# Mutations in an antibody Fv directed at a RelE/ParE family toxin

The starting design is an antibody Fv modelled against a type II toxin-antitoxin system RelE/ParE family toxin from Levilactobacillus parabrevis. All structures and reported effects on binding come from computation, not experiment.

Target sequence: MEFQYYDWEEFKRFLNSLPNKDATELTELIFKIQKVGFSFSAKQQWIKKLSQNLYEIRSRRANNIQRVVYFHVENHIFVISHGFTKKTNKIPLHEINKAKRRKVIYLTRKDLHND

Starting design: VH: EVQLVQSGAEVKKPGASVKVSCKASGYTLTNYPIYWVRQAPGQGLEWIGEIYPHDGTTNFNEKFKSRATLTVDTSTSTAYLELSSLRSEDTAVYYCARFSFFAYWGQGTLVTVSS VL: DIQMTQSPSSLSASVGDRVTITCKASQNVKIFFAWFQQKPGKAPKGLIRSIKFLQSGVPSRFSGSGSGTDFTLTISSLQPEDFATYYCQQDLLTPVTFGQGTKVEIK

Predicted complex (target, then binder):
């Protein structure tokens, strides 16, 4: 797996908003998922399917409230939509909708570029 | 594979301008800022500025702000640095770079400013 | 602006030596800290991002550590291809700043 970013500066700002320990742990998890791939990461419960071609990265640690949402593009390439801090037991609908919108925009631009 | 390929070396006279190109491949240009860095002979690395190809937003080192222009042509995936009112102390290798969790550098463009 | 100060400015070492280079930031740079390697006539090469994460293709003899303002690059067993100049960098705040460099030379 290779993660690319829909908006790297936005993701950098998200990481900057976290305590250093939390940003480091999330960064470690992203790199682990890239190295070991989808199947092993799913078995470790580091990733979860949210809907059609939409996934979250999550830690199994008790107080980890950070979430990252991504989608598949082609081959081994995946795009991180964004990260956020989970304030309740459920992912807020607006975070899911943001990721869905970014997925549509990204994949539509890619299709037009290929034509 | 991410690649940044720069235009060839240039020789300029004091007071002239130079425009260095940086063609990006292997990723979606609009998702990451492009950094420009220079290195005078025998000296360290000096950040010139950055451009966000998505919206053309720029940030500059104050030293270069009045003389540097950063642009992007998204149709050709090419970023440009233009530096005006050249002086002999502007003699340097000029690099473009893309930074995220990984750093990618162009091969460098030598600009020589001499009488 | 955030000043990045490397120590030492240069060092001489033999193949097989353990080498350490330090970098001090004038203020907390959080995780937005990196190390680069540069050989004469070549572009800089990324070694480490986010304090301790090796860029792909970087040998495991390189490691990074530190936090906040104080950072260390370690080469556990120096190899002939490691004789180069090393730079630290912060990109938390603009202007993006680099250390002055540390030249690692043959003893």
């Amino acid at each position: 797996m290779e993660f690319q970013y829909y908006d790297w500066e936005e993701f950098k700002r998200f990481l900057n908003s976290l305590p250093n320990k939390d940003a480091t742990e999330l960064t470690e998890l992203i790199f682990k998922i890239q190295k070991v791939g989808f199947s092993f990461s799913a078995k470790q419960q580091w990733i979860k399917k949210l809907s059609q071609n939409l996934y979250e990265i999550r830690s199994r640690r008790a107080n980890n409230i950070q979430r990252v949402v991504y989608f598949h593009v082609e081959n081994h390439i995946f795009v991180i939509s964004h990260g956020f801090t989970k304030k309740t037991n459920k992912i807020p609908l607006h975070e899911i909708n943001k990721a869905k919108r970014r997925k549509v925009i990204y994949l539509t631009r890619k299709d037009l570029h290929n034509d | 594979e991410v690649q940044l390929v720069q235009s060839g070396a240039e020789v300029k006279k004091p007071g002239a301008s130079v425009k260095v190109s940086c063609k990006a491949s292997g990723y979606t240009l609009t998702n990451y800022p492009i950094y420009w860095v220079r290195q005078a002979p025998g000296q360290g690395l000096e950040w010139i500025g950055e451009i966000y190809p998505h919206d053309g937003t720029t940030n500059f080192n104050e030293k270069f702000k009045s003389r540097a222009t950063l642009t992007v042509d998204t149709s050709t995936s090419t970023a440009y640095l233009e530096l005006s009112s050249l002086r002999s102390e502007d003699t340097a290798v000029y690099y473009c770079a893309r930074f995220s969790f990984f750093a990618y550098w162009g091969q460098g463009t030598l600009v020589t400013v001499s009488s | 602006d955030i000043q990045m100060t490397q120590s030492p400015s240069s060092l001489s070492a033999s193949v097989g030596d353990r080498v350490t280079i330090t970098c001090k930031a004038s203020q907390n740079v959080k995780i937005f800290f990196a190390w680069f390697q540069q050989k004469p006539g070549k572009a800089p090469k990324g070694l480490i991002r986010s304090i301790k994460f090796l860029q792909s293709g970087v040998p495991s003899r390189f490691s990074g550590s530190g936090s906040g303002t104080d950072f260390t690059l370690t080469i556990s067993s120096l190899q002939p291809e490691d004789f180069a100049t090393y730079y630290c960098q912060q990109d938390l705040l603009t202007p993006v700043t680099f250390g002055q460099g540390t030249k690692v030379e043959i003893k």

Numbering is sequential along each chain. Binder residues are labelled heavy or light, and unlabelled residues belong to the target.

Heavy CDR-H1 lies along the stretch from Tyr5 to Trp8, and heavy Tyr52 hydrogen-bonds to Glu9. From CDR-H3, heavy Phe101 nestles among Tyr5, Trp8, Phe11, Leu15, Thr27 and Phe31. The light chain covers the neighbouring helical surface, with light Phe32 against Lys12, Leu15 and Asn16, and light Phe53 against Thr27, Glu28 and Phe31.

## 1. Heavy Phe102

The first mutant has asparagine in place of heavy Phe102, a CDR-H3 residue with no stable target contact. Predicted binding goes up, and the mutant becomes the running best. Heavy Asn102 makes no stable contact either, so the contacts leave the gain unexplained.

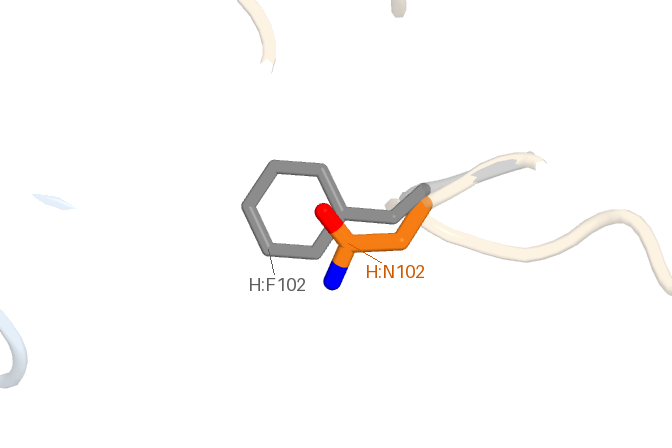
Asparagine in place of heavy Phe102, with the old side chain gray and the new one orange; target residues, blue in these close-ups, are too distant to appear. The close-ups each come from a single predicted structure, whose polar contacts are dashed; the discussion ignores those that don't recur across predictions.

## 2. Heavy Thr28

Serine goes in place of heavy Thr28 in CDR-H1, which in the running best only grazes Tyr106 and Arg109. Under this mutation, interaction with the target is expected to be essentially unaffected, and the running best stands. Serine grazes the same residues, suggesting that threonine's extra methyl contributes little.

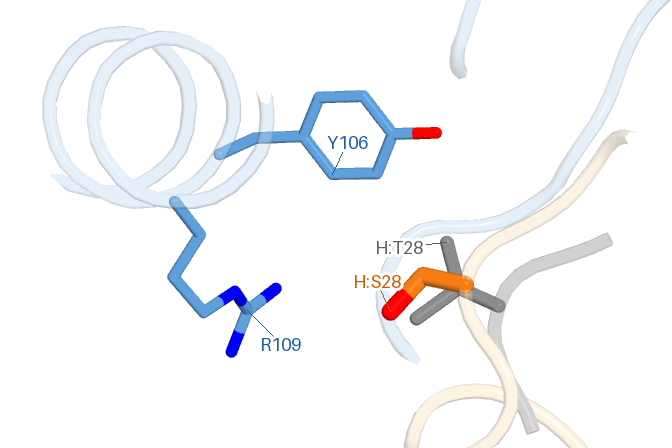
Serine in place of heavy Thr28, with target Tyr106 and Arg109.

## 3. Light Ser50 and Lys52

CDR-L2 receives leucine in place of light Ser50, which brushes Thr27, and aspartate in place of light Lys52, which brushes Thr24 and Glu28. Predicted binding falls sharply, and the pair is dropped. The complex can no longer be modelled with confidence. Crowding by leucine and repulsion between aspartate and Glu28 are both plausible, but neither is tested alone.

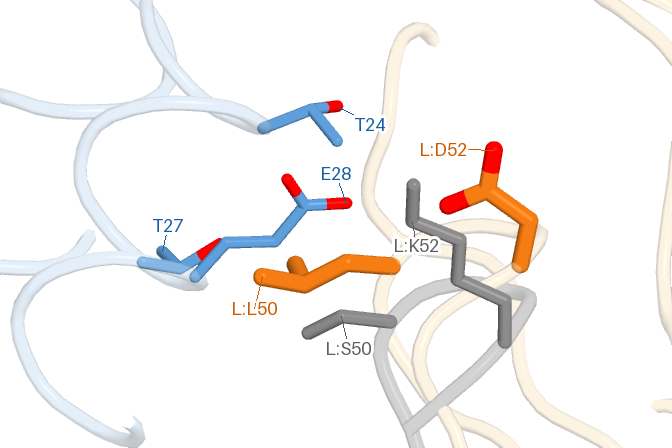
Leucine in place of light Ser50 and aspartate in place of light Lys52, with target Thr24, Thr27 and Glu28.

## 4. Heavy Gly26 and Tyr35

This CDR-H1 mutant has arginine in place of heavy Gly26, which skims Gln4, and phenylalanine in place of heavy Tyr35, which skims Glu9 and Lys12. Introduced together, they improve predicted binding and give a new running best.

Heavy Arg26 forms a salt bridge with Glu74, while heavy Phe35 has no lasting contact. Heavy Tyr104 gains a hydrogen bond to Glu2, though heavy Asn31 loses its hold on Tyr5 and heavy Phe99 its backbone bond to Trp8. The salt bridge may help, but the credit belongs to the pair.

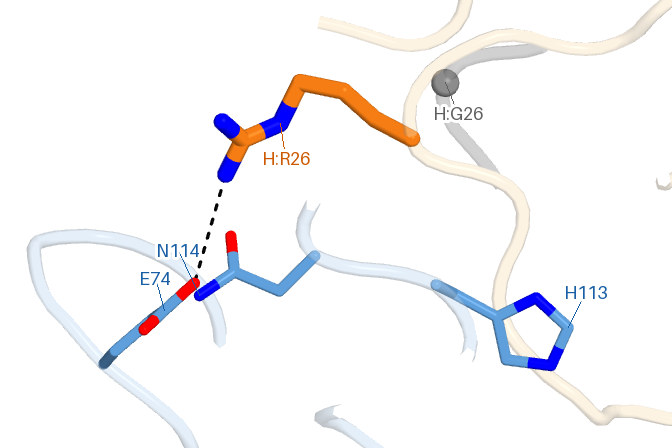
Arginine in place of heavy Gly26, with target Glu74, His113 and Asn114.

## 5. Heavy Tyr32 and light Lys30

Arginine goes in place of both heavy Tyr32 and light Lys30. The tyrosine hydrogen-bonds to Gln4 and the Tyr5 backbone and rests against Tyr5 and Trp8; the lysine, in CDR-L1, hydrogen-bonds to Asn16. Binding-wise, the mutant is predicted to be severely impaired, and it is discarded.

Light Arg30 extends its hydrogen bonding to Asn20 and the Leu18 backbone, but heavy Arg32 retains only packing against Tyr5. Heavy Ser100 and heavy Phe101 both lose Trp8, and the latter also loses Leu15. Disturbed hydrophobic packing probably outweighs the added polar contacts.

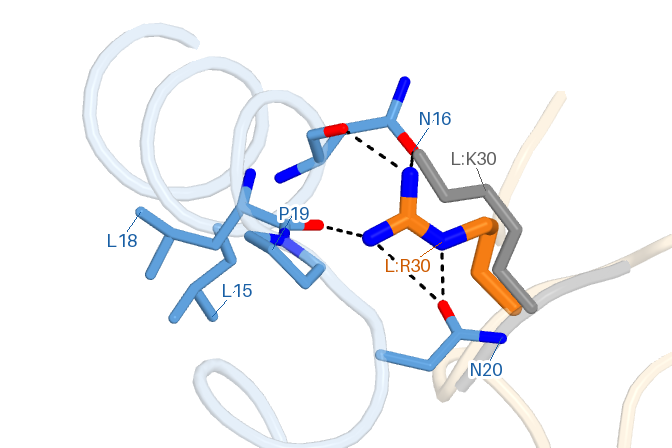
Arginine in place of light Lys30, with target Leu15, Asn16, Leu18, Pro19 and Asn20.

## 6. Heavy Tyr27 and Leu29

CDR-H1 takes serine in place of heavy Tyr27, which has no stable contact, and lysine in place of heavy Leu29, which leans on Arg109 and His113. Predicted binding goes down, so neither is kept.

The serine touches His113, and the lysine lies against Tyr106 and Arg109, bonding to the latter through its backbone. However, heavy Arg26 loses its salt bridge and heavy Phe101 loses Leu15. The loop may be displaced, and lysine may suit this basic helix poorly.

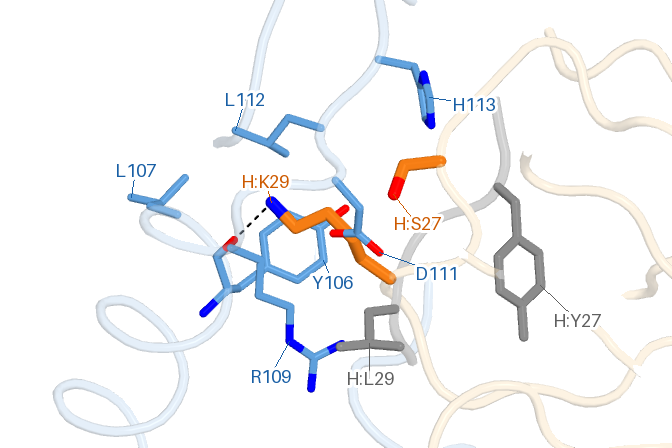
Serine in place of heavy Tyr27 and lysine in place of heavy Leu29, with target residues including Tyr106, Arg109 and His113.

## 7. Light Phe32

This mutant has tryptophan in place of light Phe32, the CDR-L1 residue now resting on Lys12 and Asn16. Interaction with the target is expected to be about the same, and the mutation is not adopted here. The larger ring also reaches Trp8 and Leu15 and hydrogen-bonds to Asn16, yet these contacts bring no clear benefit.

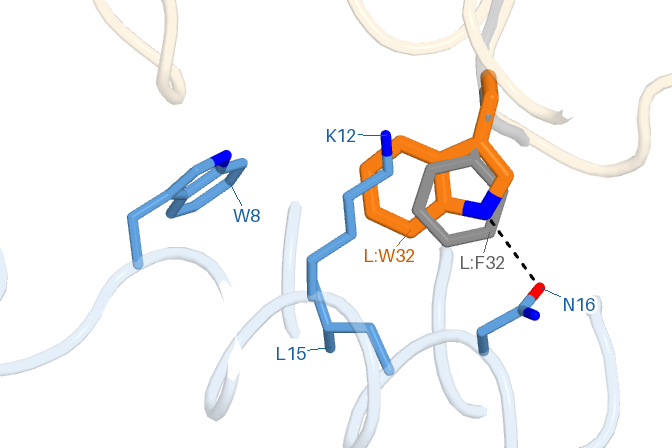
Tryptophan in place of light Phe32, with target Trp8, Lys12, Leu15 and Asn16.

## 8. Heavy Thr30 and Tyr52

Serine goes in place of heavy Thr30, which sits against Tyr5, Tyr6 and Tyr106, and arginine in place of heavy Tyr52, the CDR-H2 partner of Glu9. Predicted binding stays put, as does the running best.

The serine merely grazes Arg109, and the arginine loses Glu9 and approaches the like-charged Arg13. Heavy Pro33 picks up contact with Glu9, but the contacts do not readily explain this tolerance.

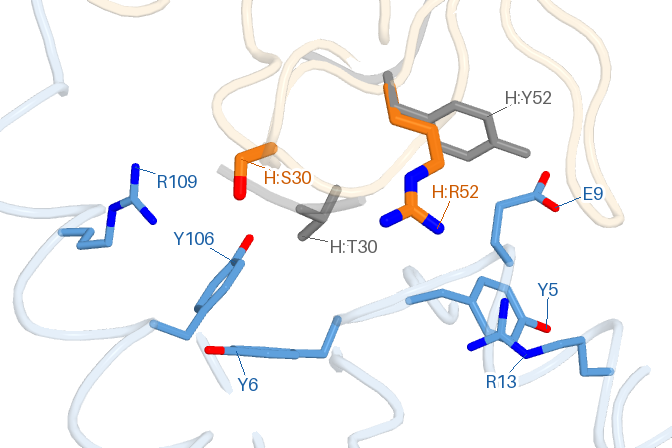
Serine in place of heavy Thr30 and arginine in place of heavy Tyr52, with target Tyr5, Tyr6, Glu9, Arg13, Tyr106 and Arg109.

## 9. Heavy Asn31 and Arg98

Valine goes in place of heavy Asn31, which hydrogen-bonds to Asp7 and pairs backbone to backbone with Tyr6 and Trp8. It comes with asparagine in place of heavy Arg98, a CDR-H3 residue bonded to Gln4. Together they impair predicted binding and are set aside.

The valine touches Tyr6 and Tyr106 without the backbone pairing, and heavy Asn98 has no stable contact. Heavy Ser100 and heavy Phe101 lose Trp8. The lost hydrogen bonds may have held the loops in register.

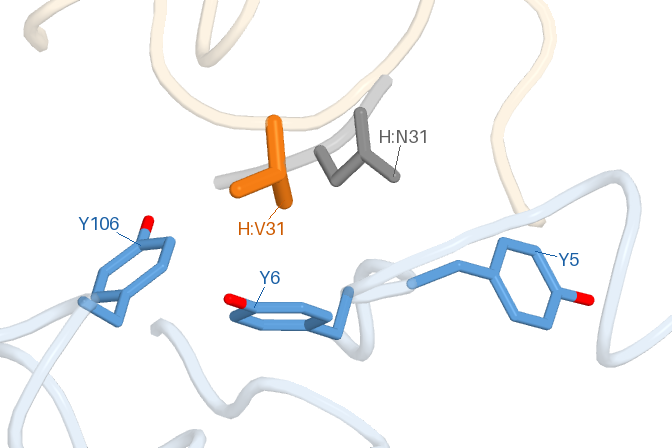
Valine in place of heavy Asn31, with the old binder overlaid on the new pose and target Tyr5, Tyr6 and Tyr106 drawn.

## 10. Heavy Tyr32 and light Phe32

This mutant combines asparagine in place of heavy Tyr32, which engages Gln4, Tyr5 and Trp8, with tryptophan in place of light Phe32, which rests on Lys12 and Asn16. Binding-wise, it is predicted to be improved, and it becomes the running best.

Heavy Asn32 touches only Trp8, and light Trp32 repeats its contacts from mutant 7. Heavy His54 gains a hydrogen bond to Arg109 and heavy Asn102 one to Gln34, while light Lys30 loses one to Asn16. Since tryptophan alone is neutral, the gain probably needs the asparagine, whose smaller size may let the loops settle.

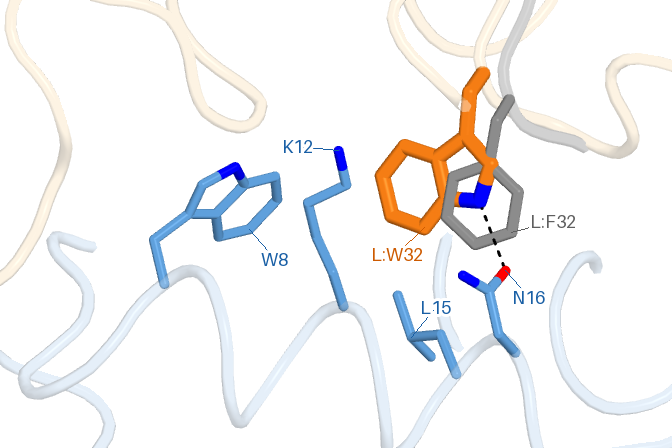
Tryptophan in place of light Phe32, with target Trp8, Lys12, Leu15 and Asn16.

## 11. Heavy Arg26 and Phe99

Lysine goes in place of heavy Arg26, which now bridges to Glu74, lies against the like-charged Lys110 and bonds through its backbone to Asp115. Leucine goes in place of heavy Phe99, which skims Trp8. Predicted binding is little changed, and the running best stands.

The lysine stays near Lys110 without the salt bridge, and the leucine still skims Trp8. Heavy Asn102 loses Gln34, while light Asp91 gains a salt bridge to Lys12 that may compensate. The Glu74 bridge thus appears dispensable here.

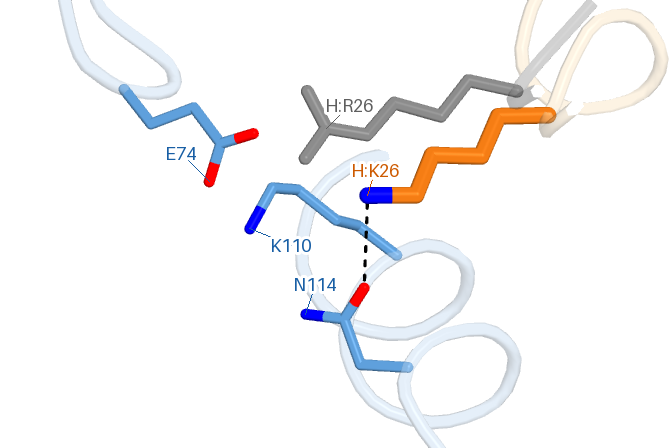
Lysine in place of heavy Arg26, with target Glu74, Lys110 and Asn114.

## 12. Heavy Asn102

This mutant has aspartate in place of heavy Asn102, which now hydrogen-bonds to Gln34 and the Phe3 backbone. Interaction with the target is expected to be disfavoured, so asparagine stays. Aspartate holds neither bond, and heavy Phe101 trades Ile30 for Phe11. The likely reason is that a carboxylate cannot donate hydrogen bonds as the amide does.

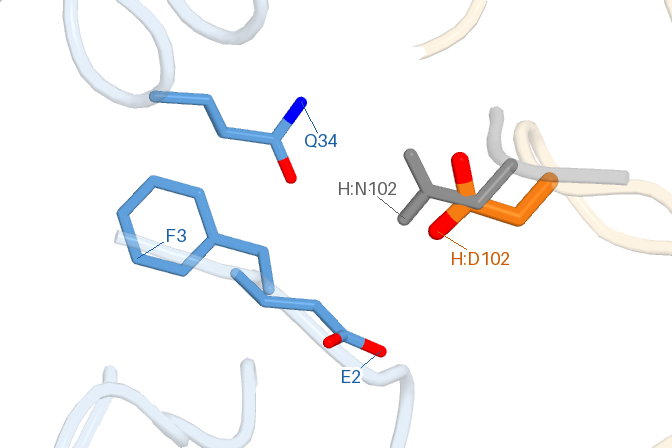
Aspartate in place of heavy Asn102, with target Glu2, Phe3 and Gln34.

## 13. Light Phe53

Arginine goes in place of light Phe53, the CDR-L2 ring lying across Thr27, Glu28 and Phe31. Predicted binding goes down, and phenylalanine is retained. The arginine still touches Phe31, and both it and light Lys52 form salt bridges with Glu28, but Thr27 is lost. Charge pairing seems a poor substitute for aromatic packing on this helix.

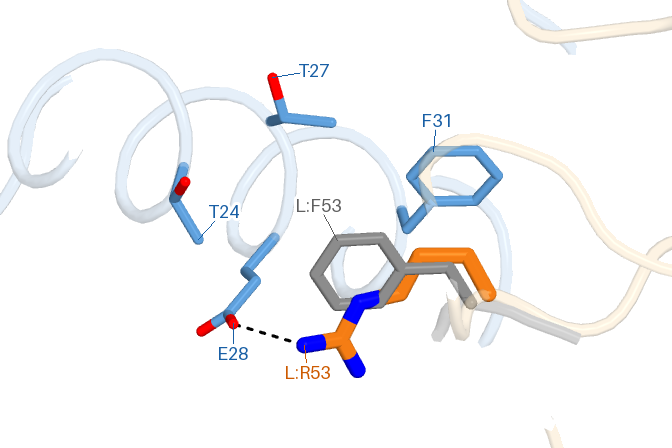
Arginine in place of light Phe53, with target Thr24, Thr27, Glu28 and Phe31.

## 14. Heavy Phe101 and light Ser50

Leucine goes in place of heavy Phe101, which contacts Tyr5, Trp8, Leu15, Thr27, Ile30 and Phe31, and arginine in place of light Ser50, which brushes Thr27 and Phe31. Together they greatly impair predicted binding and are dropped.

The leucine misses Trp8 and Leu15, and the arginine presses against Thr27. Heavy Asn102 loses its bond to Phe3, and heavy Asn31 its packing against Asp7. An underfilled pocket, crowding beside it, or both could be responsible.

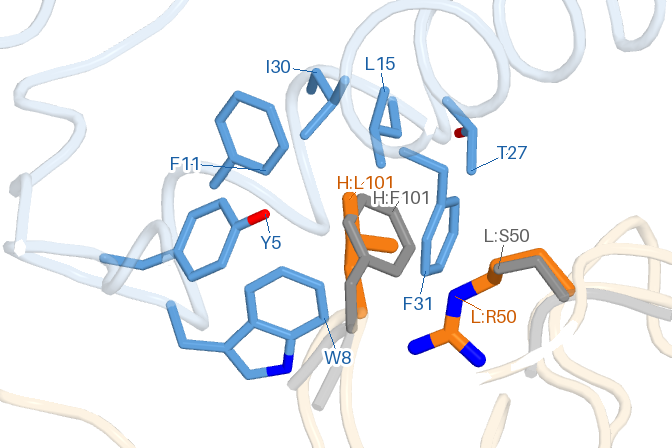
Leucine in place of heavy Phe101 and arginine in place of light Ser50, with target Tyr5, Trp8, Phe11, Leu15, Thr27, Ile30 and Phe31.

## 15. Heavy Asn32 and light Ser50

This mutant has arginine in place of heavy Asn32, which touches Trp8, and aspartate in place of light Ser50, which brushes Thr27 and Phe31. Binding-wise, it is predicted to be severely impaired, and it is not kept.

The arginine meets Tyr5 and Trp8, and the aspartate hydrogen-bonds to Thr27, but the pose shifts and heavy Leu29 loses Tyr106, Arg109 and Lys110. Either charge may be hard to accommodate beside the hydrophobic patch.

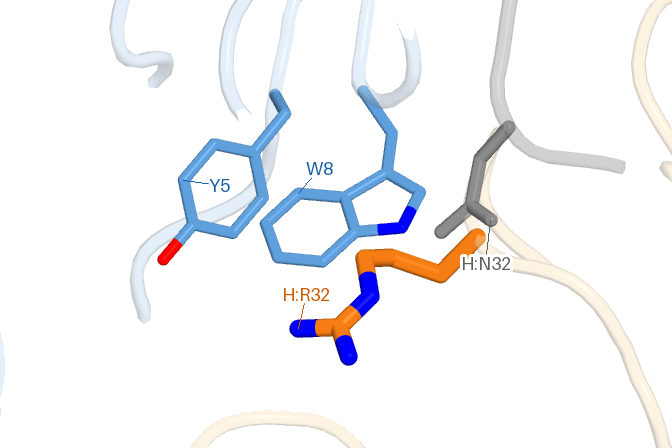
Arginine in place of heavy Asn32, with target Tyr5 and Trp8.

## The final design and the target's preferences

The best design overall is mutant 10, which carries heavy Arg26, heavy Asn32, heavy Phe35, heavy Asn102 and light Trp32. Its interface is modelled with confidence, and its predicted binding is far better than that of the starting design.

Final design: VH: EVQLVQSGAEVKKPGASVKVSCKASRYTLTNNPIFWVRQAPGQGLEWIGEIYPHDGTTNFNEKFKSRATLTVDTSTSTAYLELSSLRSEDTAVYYCARFSFNAYWGQGTLVTVSS VL: DIQMTQSPSSLSASVGDRVTITCKASQNVKIWFAWFQQKPGKAPKGLIRSIKFLQSGVPSRFSGSGSGTDFTLTISSLQPEDFATYYCQQDLLTPVTFGQGTKVEIK

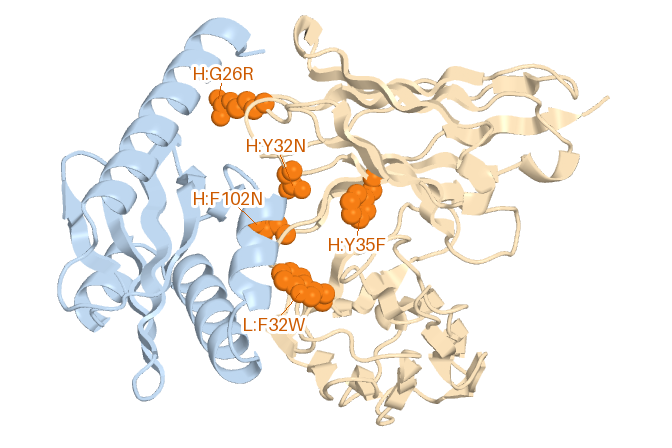
The final complex, with the target pale blue, the binder pale orange and side chains that differ from the start as orange spheres.

The predictions favor aromatic side chains at the centre: heavy Phe101 in the pocket around Trp8, light Phe53 across Thr27 and Phe31, and either phenylalanine or tryptophan at light 32. Around these, they favor neutral amides, with heavy Asn31 pairing with the target backbone, heavy Asn32 beside Trp8, and heavy Asn102 bonding to Phe3 and Gln34. Nonpolar heavy Leu29 appears to suit the Tyr106 helix, while heavy positions 26, 28, 30, 52 and 99 tolerate the changes tried.

Aspartate at heavy 102 and arginine at light 53 are each predicted to weaken binding. Arginine at heavy 32 and anything larger than serine at light 50 also look worth avoiding, although these appear only in double mutants. Overall, the predictions favor preserving the packing around Trp8 over adding charged contacts nearby.